# Designing a minibinder against a Thalassospira UPF0178 protein

The target, UPF0178 protein UF64_08985: MNENTQNSRPRLLVDADACPVKAECERVAERHRIEMILVSNGGIRPSRNPLIKIVIVPPEPDAADDWIAENAKARDVIVTNDIPLASRGIEIGARVLKANGQEFTEANIGNALAGREIAAHMREVTGEQGRNASFTQKDRSKFSSALEVMVQAVLRG

The starting binder, 67 residues long: QRREERRRAYEEFRRRYPEAARRLEGASRRERYMGLFLYRLVMRRYGGEPSEEAERELERLIDALLQ

Structure prediction before any mutation:
Amino acid sequence: MNENTQNSRPRLLVDADACPVKAECERVAERHRIEMILVSNGGIRPSRNPLIKIVIVPPEPDAADDWIAENAKARDVIVTNDIPLASRGIEIGARVLKANGQEFTEANIGNALAGREIAAHMREVTGEQGRNASFTQKDRSKFSSALEVMVQAVLRG
Amino acid sequence: QRREERRRAYEEFRRRYPEAARRLEGASRRERYMGLFLYRLVMRRYGGEPSEEAERELERLIDALLQ
Repeated sequence: MNENTQNSRPRLLVDADACPVKAECERVAERHRIEMILVSNGGIRPSRNPLIKIVIVPPEPDAADDWIAENAKARDVIVTNDIPLASRGIEIGARVLKANGQEFTEANIGNALAGREIAAHMREVTGEQGRNASFTQKDRSKFSSALEVMVQAVLRG
Repeated sequence: QRREERRRAYEEFRRRYPEAARRLEGASRRERYMGLFLYRLVMRRYGGEPSEEAERELERLIDALLQ
């Protein structure tokens, strides 16, 4: 008989790069009564919601990734735009969702070795390509729907 | 700690593929972080041994990274 601690509820682990969809993550976490951990280098106001925890990390690009990769479990859902973190999450068996609603998979991480994908990623995460881009309500709806489906799937698992 | 492990990994990267690592000198922290990830990915794919094939692949990836 499996112990409840091995089958504890999944969590949402949210990287600071996913700030545009924080509210969407909170709503899904509340709906399913799952813990959400927001990993940030600061500047985030405390939440009164007991499901939402804030972890403060140093402002280096690898600090949030390291914390999430070291604490994630296979039933967790990771929200990030960062390819190295996504790769580490997939290796753990966790599911990884980008802020635009696309899931990172072993197949599309492998495509990250295609040169144009690396260049596009770097422009996205540094803001150079997307300086004028806006995160639209359609983007939020896509993300919310994808997260809901993913969380339901993980809870059934 | 994790930062010290990453520093040692970057020193190993520099020793094994000095031309590739040199191209990241002066790059941003984020570019160097991604570069180290790409190095480790190539090492896993090609079995960890230095080779001309692995070096060419790593250099191609670094070309794309710095574009």

The target site combines an acidic stretch (E60, D62, D66, E70) with a hydrophobic patch (I83, P84, L113, I118, M122), bordered by R88 and E91. Binder helix 1 meets the acidic stretch, helix 4 meets the patch, and helix 3 spans both.

All structures and binding effects here are model predictions, and experiments might show otherwise. Each candidate is compared with the parent sequence, the best design so far.

## 1. R3Q, R6M and R29I

Binder R3 and R29 form salt bridges with target E60, and binder R6 with D62 and D66. The calculation disfavors replacing them, so the parent sequence stays. The candidate has no reliable pose, plausibly because neutral side chains give up charge pairing with the acidic stretch.

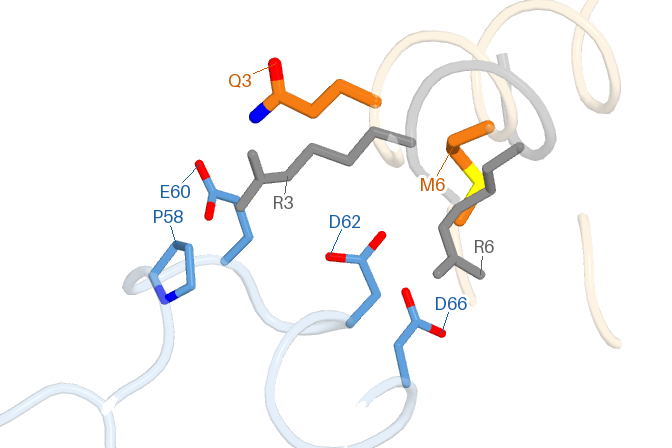
R6M and R3Q overlaid on the parent pose, with old side chains gray, new ones orange, and target E60, D62 and D66 blue. Each close-up shows one of several predicted models, with close polar atoms joined by dashes; some don't hold up in repeat predictions, and the text doesn't count them.

## 2. M34R and L38A

On helix 3, M34 rests against target P84, H121 and M122, and L38 against I118. This pair is disfavored, and its placement is uncertain. Adding a charge and shortening a leucine probably make a poor match for the hydrophobic patch.

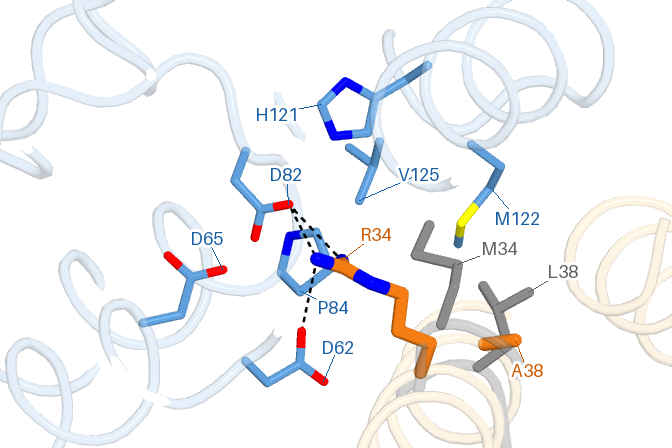
M34R and L38A with target P84, H121 and M122.

## 3. M34F and A64D

Binder M34 contacts target P84, H121 and M122, while A64 on helix 4 lies against G115 and I118. The calculation disfavors the combination. With no dependable structure, the cost cannot be assigned to either the ring or the new charge.

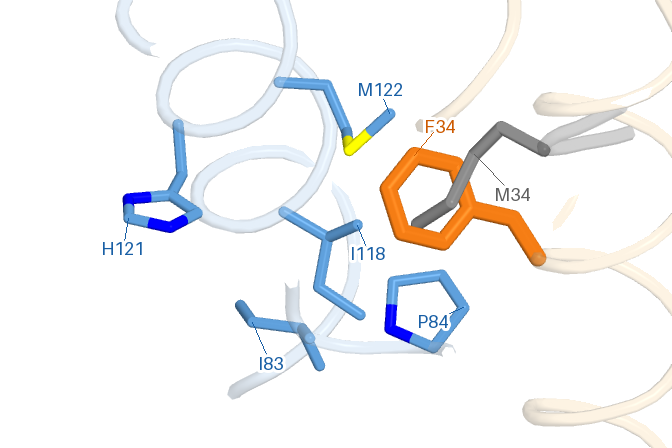
M34F with target I83, P84, I118, H121 and M122.

## 4. E55R and A64D

Both substitutions fall on helix 4, where E55 has no steady target partner and A64 touches target G115 and I118. The candidate is disfavored. Its pose is unresolved, so contacts offer no explanation.

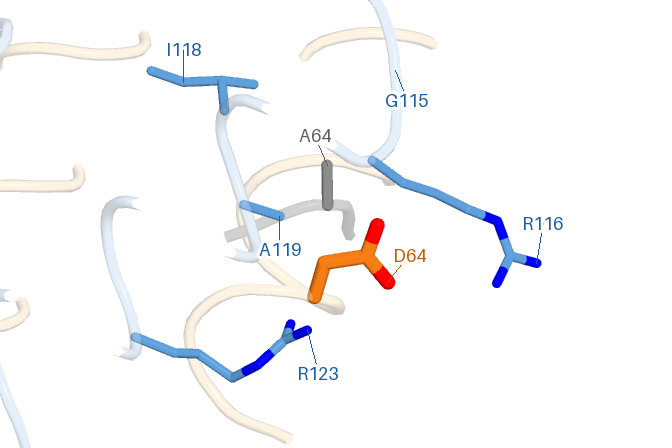
A64D with target G115, R116 and I118.

## 5. R60W and A64W

Binder R60 grazes target L113 and G115, a helical turn from A64 and its contacts with G115 and I118. The calculation disfavors the tryptophans and cannot place the binder reliably. Two bulky rings may crowd this close approach.

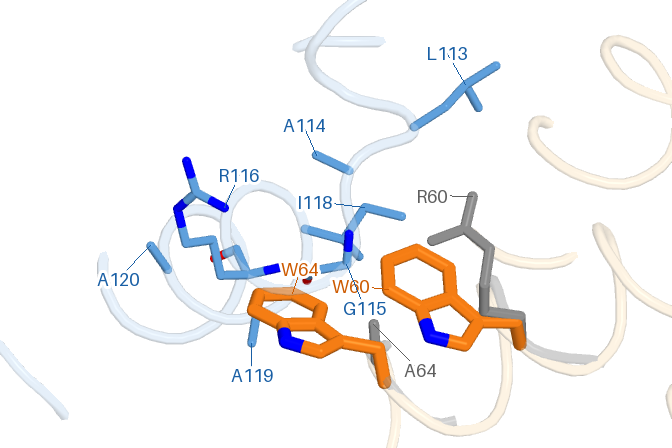
A64W and R60W overlaid on the parent pose, with target L113, G115 and I118.

## 6. Y33K, F37L and R44M

Along helix 3, Y33 touches target D62 and P84 and hydrogen-bonds to D65. Binder F37 covers I83, P84 and S87, and binder R44 pairs with E91. This candidate is strongly disfavored, with no clear pose. Losing two aromatic surfaces and a salt bridge together likely removes too much interface.

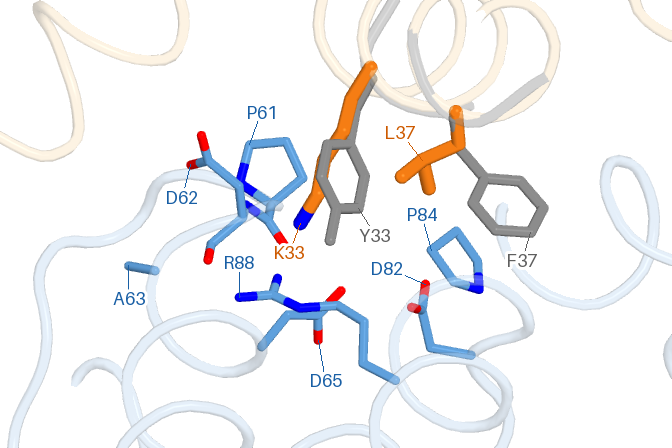
Y33K and F37L overlaid on the parent pose, with target D62, D65 and P84.

## 7. Q1S, R2Y and A64D

Binder Q1 has no steady contact, R2 lies against target D66 and E70 near the like charge of R88, and A64 touches G115 and I118. The calculation strongly favors this candidate, which becomes the parent sequence.

Binder S1 brushes target E70, and D64 keeps the I118 contact. Y2 spreads across target D66, A69, E70 and R88, with a backbone hydrogen bond to E70. Salt bridges appear from binder R3, E5 and R30 to target D66, R88 and D62 respectively, while binder R6 loses D62.

Trading repulsion near R88 for aromatic packing is a plausible reason, especially as A64D was disfavored in other combinations, but no substitution is isolated here.

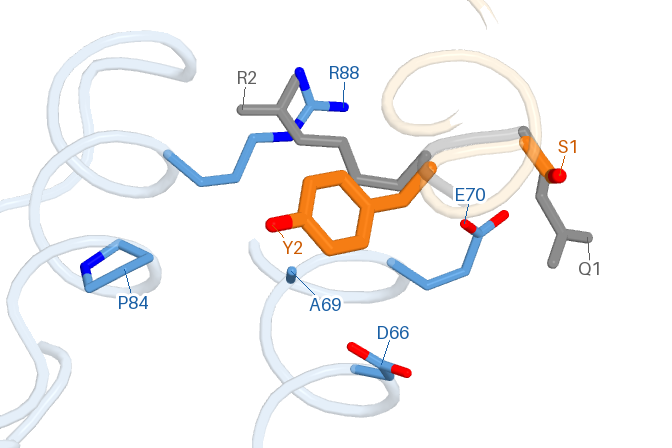
R2Y and Q1S, with the old binder overlaid on the new pose, beside target D66, A69, E70 and R88.

## 8. E31R and L65P

Binder E31 skims target M122, and L65 nestles against I118 and M122. The pair is strongly disfavored and yields no trustworthy pose. Proline may disturb both the end of helix 4 and its hydrophobic packing, though the charge reversal could contribute.

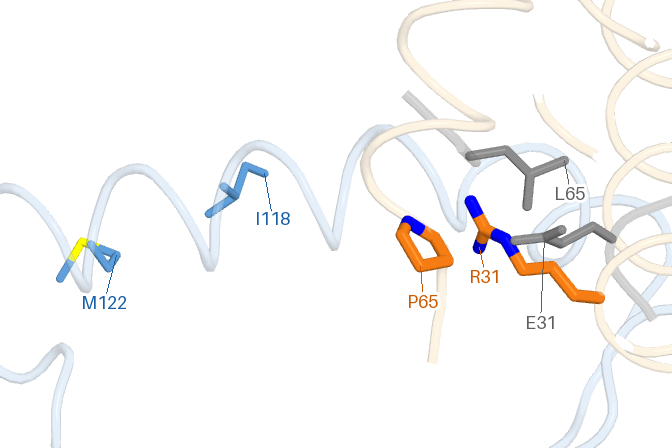
L65P and E31R with target I118 and M122.

## 9. R6G, M34L and R40F

Binder R6 pairs with target D66 and R40 with E91, while M34 contacts I83, P84, L113 and M122. The calculation strongly disfavors these substitutions, leaving the pose uncertain. Possible causes include the lost salt bridges, a helix-loosening glycine and leucine's branched shape.

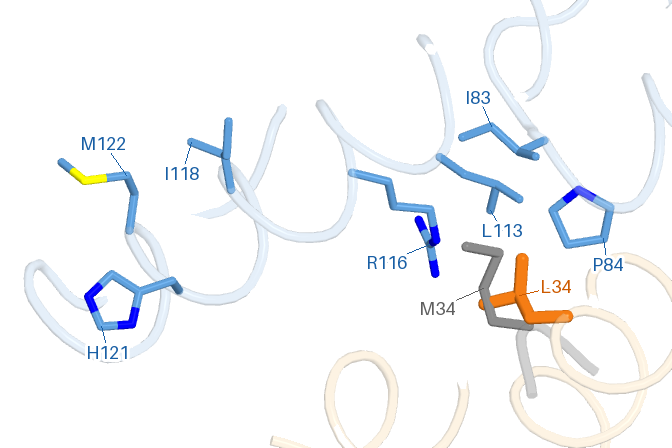
M34L with target I83, P84, L113 and M122.

## 10. R44G and D64A

Binder R44 now only brushes target E106 and I109, and D64 lies against I118. The candidate is disfavored, so both residues stay.

Binder G44 has no steady contact, while A64 touches target G115 and I118. Elsewhere, target D62 switches from binder R30 to R6, and binder M34 loses I83. Glycine may destabilize helix 3, or aspartate may suit position 64 in this parent; the comparison cannot separate the two.

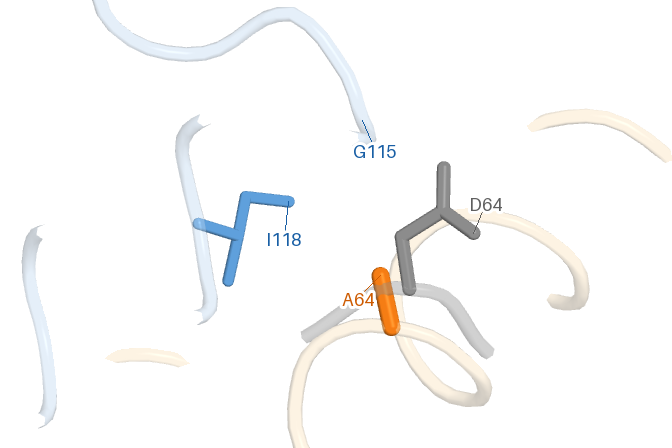
D64A with target G115 and I118.

## 11. Y2R and R30G

Binder Y2 contacts target D66, A69, E70 and R88, while R30 bridges D62 and D82 and touches T126. The calculation strongly disfavors the pair and finds no reliable arrangement. Repulsion near target R88 probably returns just as helix 3 loses a charged anchor.

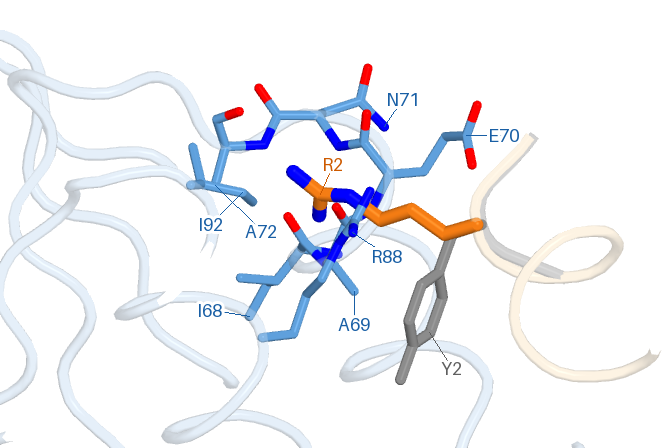
Y2R overlaid on the parent pose, with target A69, E70 and R88.

## 12. R29K, R30Q and L65W

Binder R29 lightly touches target E60, P61 and D62, R30 bridges D62 and D82, and L65 meets I118 and M122. This set is strongly disfavored, and its contacts are uncertain. Lysine preserves a charge, but glutamine cannot replace the salt bridges and tryptophan may be too large.

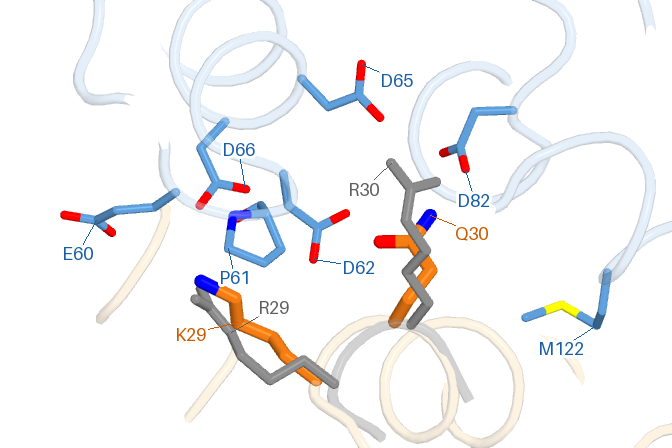
R30Q and R29K overlaid on the parent pose, with target E60, D62 and D82.

## 13. L36I and E55R

Neither L36 on helix 3 nor E55 on helix 4 has a steady target contact. The calculation favors the pair, and both enter the parent sequence.

The new residues also stay clear of the target. Binder M34 gains I118, F37 gains P84 but loses I109, and Y2 loses its packing against E70. Target E91 switches from binder R40 to R44. The effect may be indirect, and these shifts do not establish its cause.

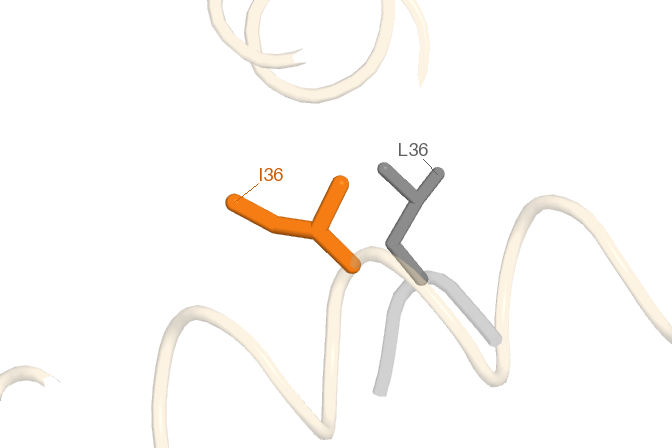
L36I, with no target residue close enough to draw.

## 14. R30H, M34Q and D64L

Binder R30 now pairs with target D65 and hydrogen-bonds to the P61 backbone, while M34 touches P84, I118 and M122. Binder D64 hydrogen-bonds to the backbone of target E117 and I118. The candidate is strongly disfavored, without a settled pose. The chemistry seems mismatched throughout: histidine is mostly uncharged, glutamine is polar, and leucine's side chain cannot accept hydrogen bonds.

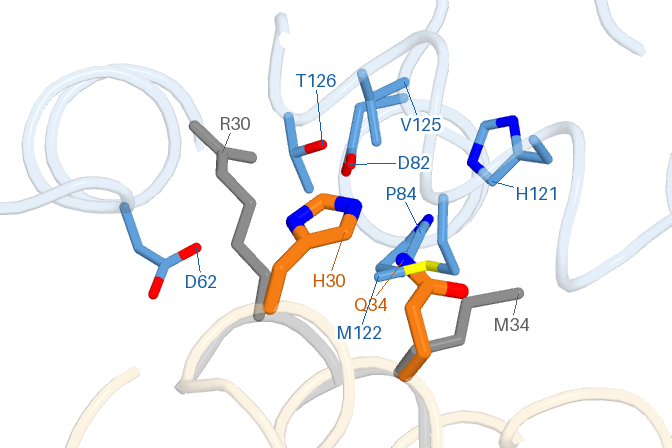
R30H and M34Q overlaid on the parent pose, with target D62, D82, P84 and M122.

## 15. R16N and M34F

R16 on helix 1 has no steady target partner, while binder M34 touches P84, I118 and M122. Favored by the calculation, this candidate becomes the parent sequence.

Binder N16 remains off the interface. F34 keeps methionine's partners and adds target I83, L113 and H121, while Y2 regains its packing against E70. The ring plausibly fills the hydrophobic patch better, although R16N may contribute. M34F was disfavored in candidate 3, so any benefit appears to depend on the surrounding sequence.

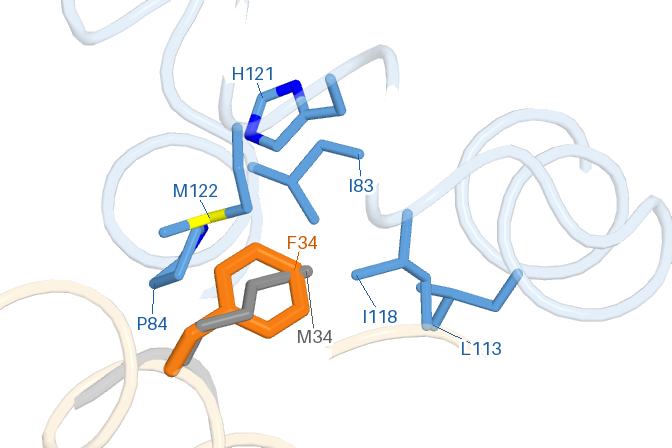
M34F with target I83, P84, L113, I118, H121 and M122.

## 16. Y2R and R30G

In the current parent, Y2 covers target D66, A69, E70 and R88, while R30 pairs with D62 and hydrogen-bonds to the P61 backbone. The calculation again strongly disfavors these substitutions. No dependable pose emerges, suggesting that the added hydrophobic packing cannot offset losses along the acidic stretch.

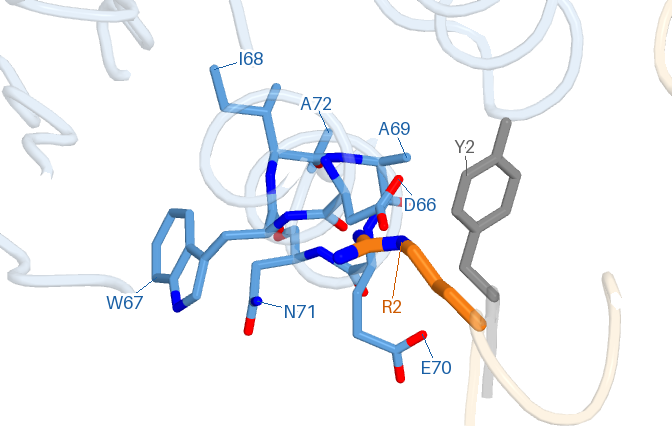
Y2R overlaid on the parent pose, with target D66, A69 and E70.

## 17. Y17F and R32L

Y17 sits in a binder loop and R32 on helix 3, neither in steady contact with the target. The calculation is essentially indifferent, and the parent sequence stays. Both replacements remain off the interface, which likely explains the similar result.

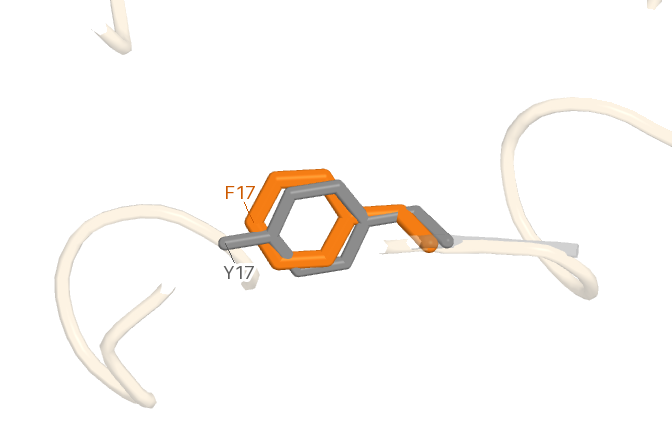
Y17F, with no target residue close enough to draw.

## What the predictions favor

The best design is candidate 15, strongly favored over the start and with a confidently predicted interface. It carries Q1S, R2Y, R16N, M34F, L36I, E55R and A64D.

Its sequence: SYREERRRAYEEFRRNYPEAARRLEGASRRERYFGIFLYRLVMRRYGGEPSEEARRELERLIDDLLQ

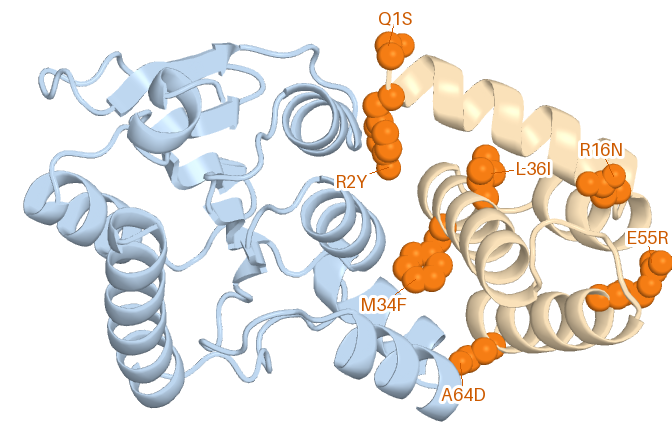
The final complex, with the target pale blue, the binder pale orange and side chains that differ from the start as orange spheres.

Because substitutions came in groups, preferences at single positions are inferences. Along the target's acidic stretch, the predictions favor arginines at binder positions 3, 6 and 30, pairing with E60, D62 and D66. Near target R88 they favor a neutral aromatic, Y2, and an acidic partner, E5. Binder R44 adds a salt bridge to E91.

Over the hydrophobic patch, they favor binder aromatics F34 and F37 with leucines at 38, 61 and 65, while binder Y33 rests against nearby target D62. In this setting, binder D64 suits the backbone of target E117 and I118.

The predictions disfavor combinations that strip the interface arginines, restore positive charge at position 2, make position 34 polar or charged, or put tryptophan or proline on the contact face of helix 4.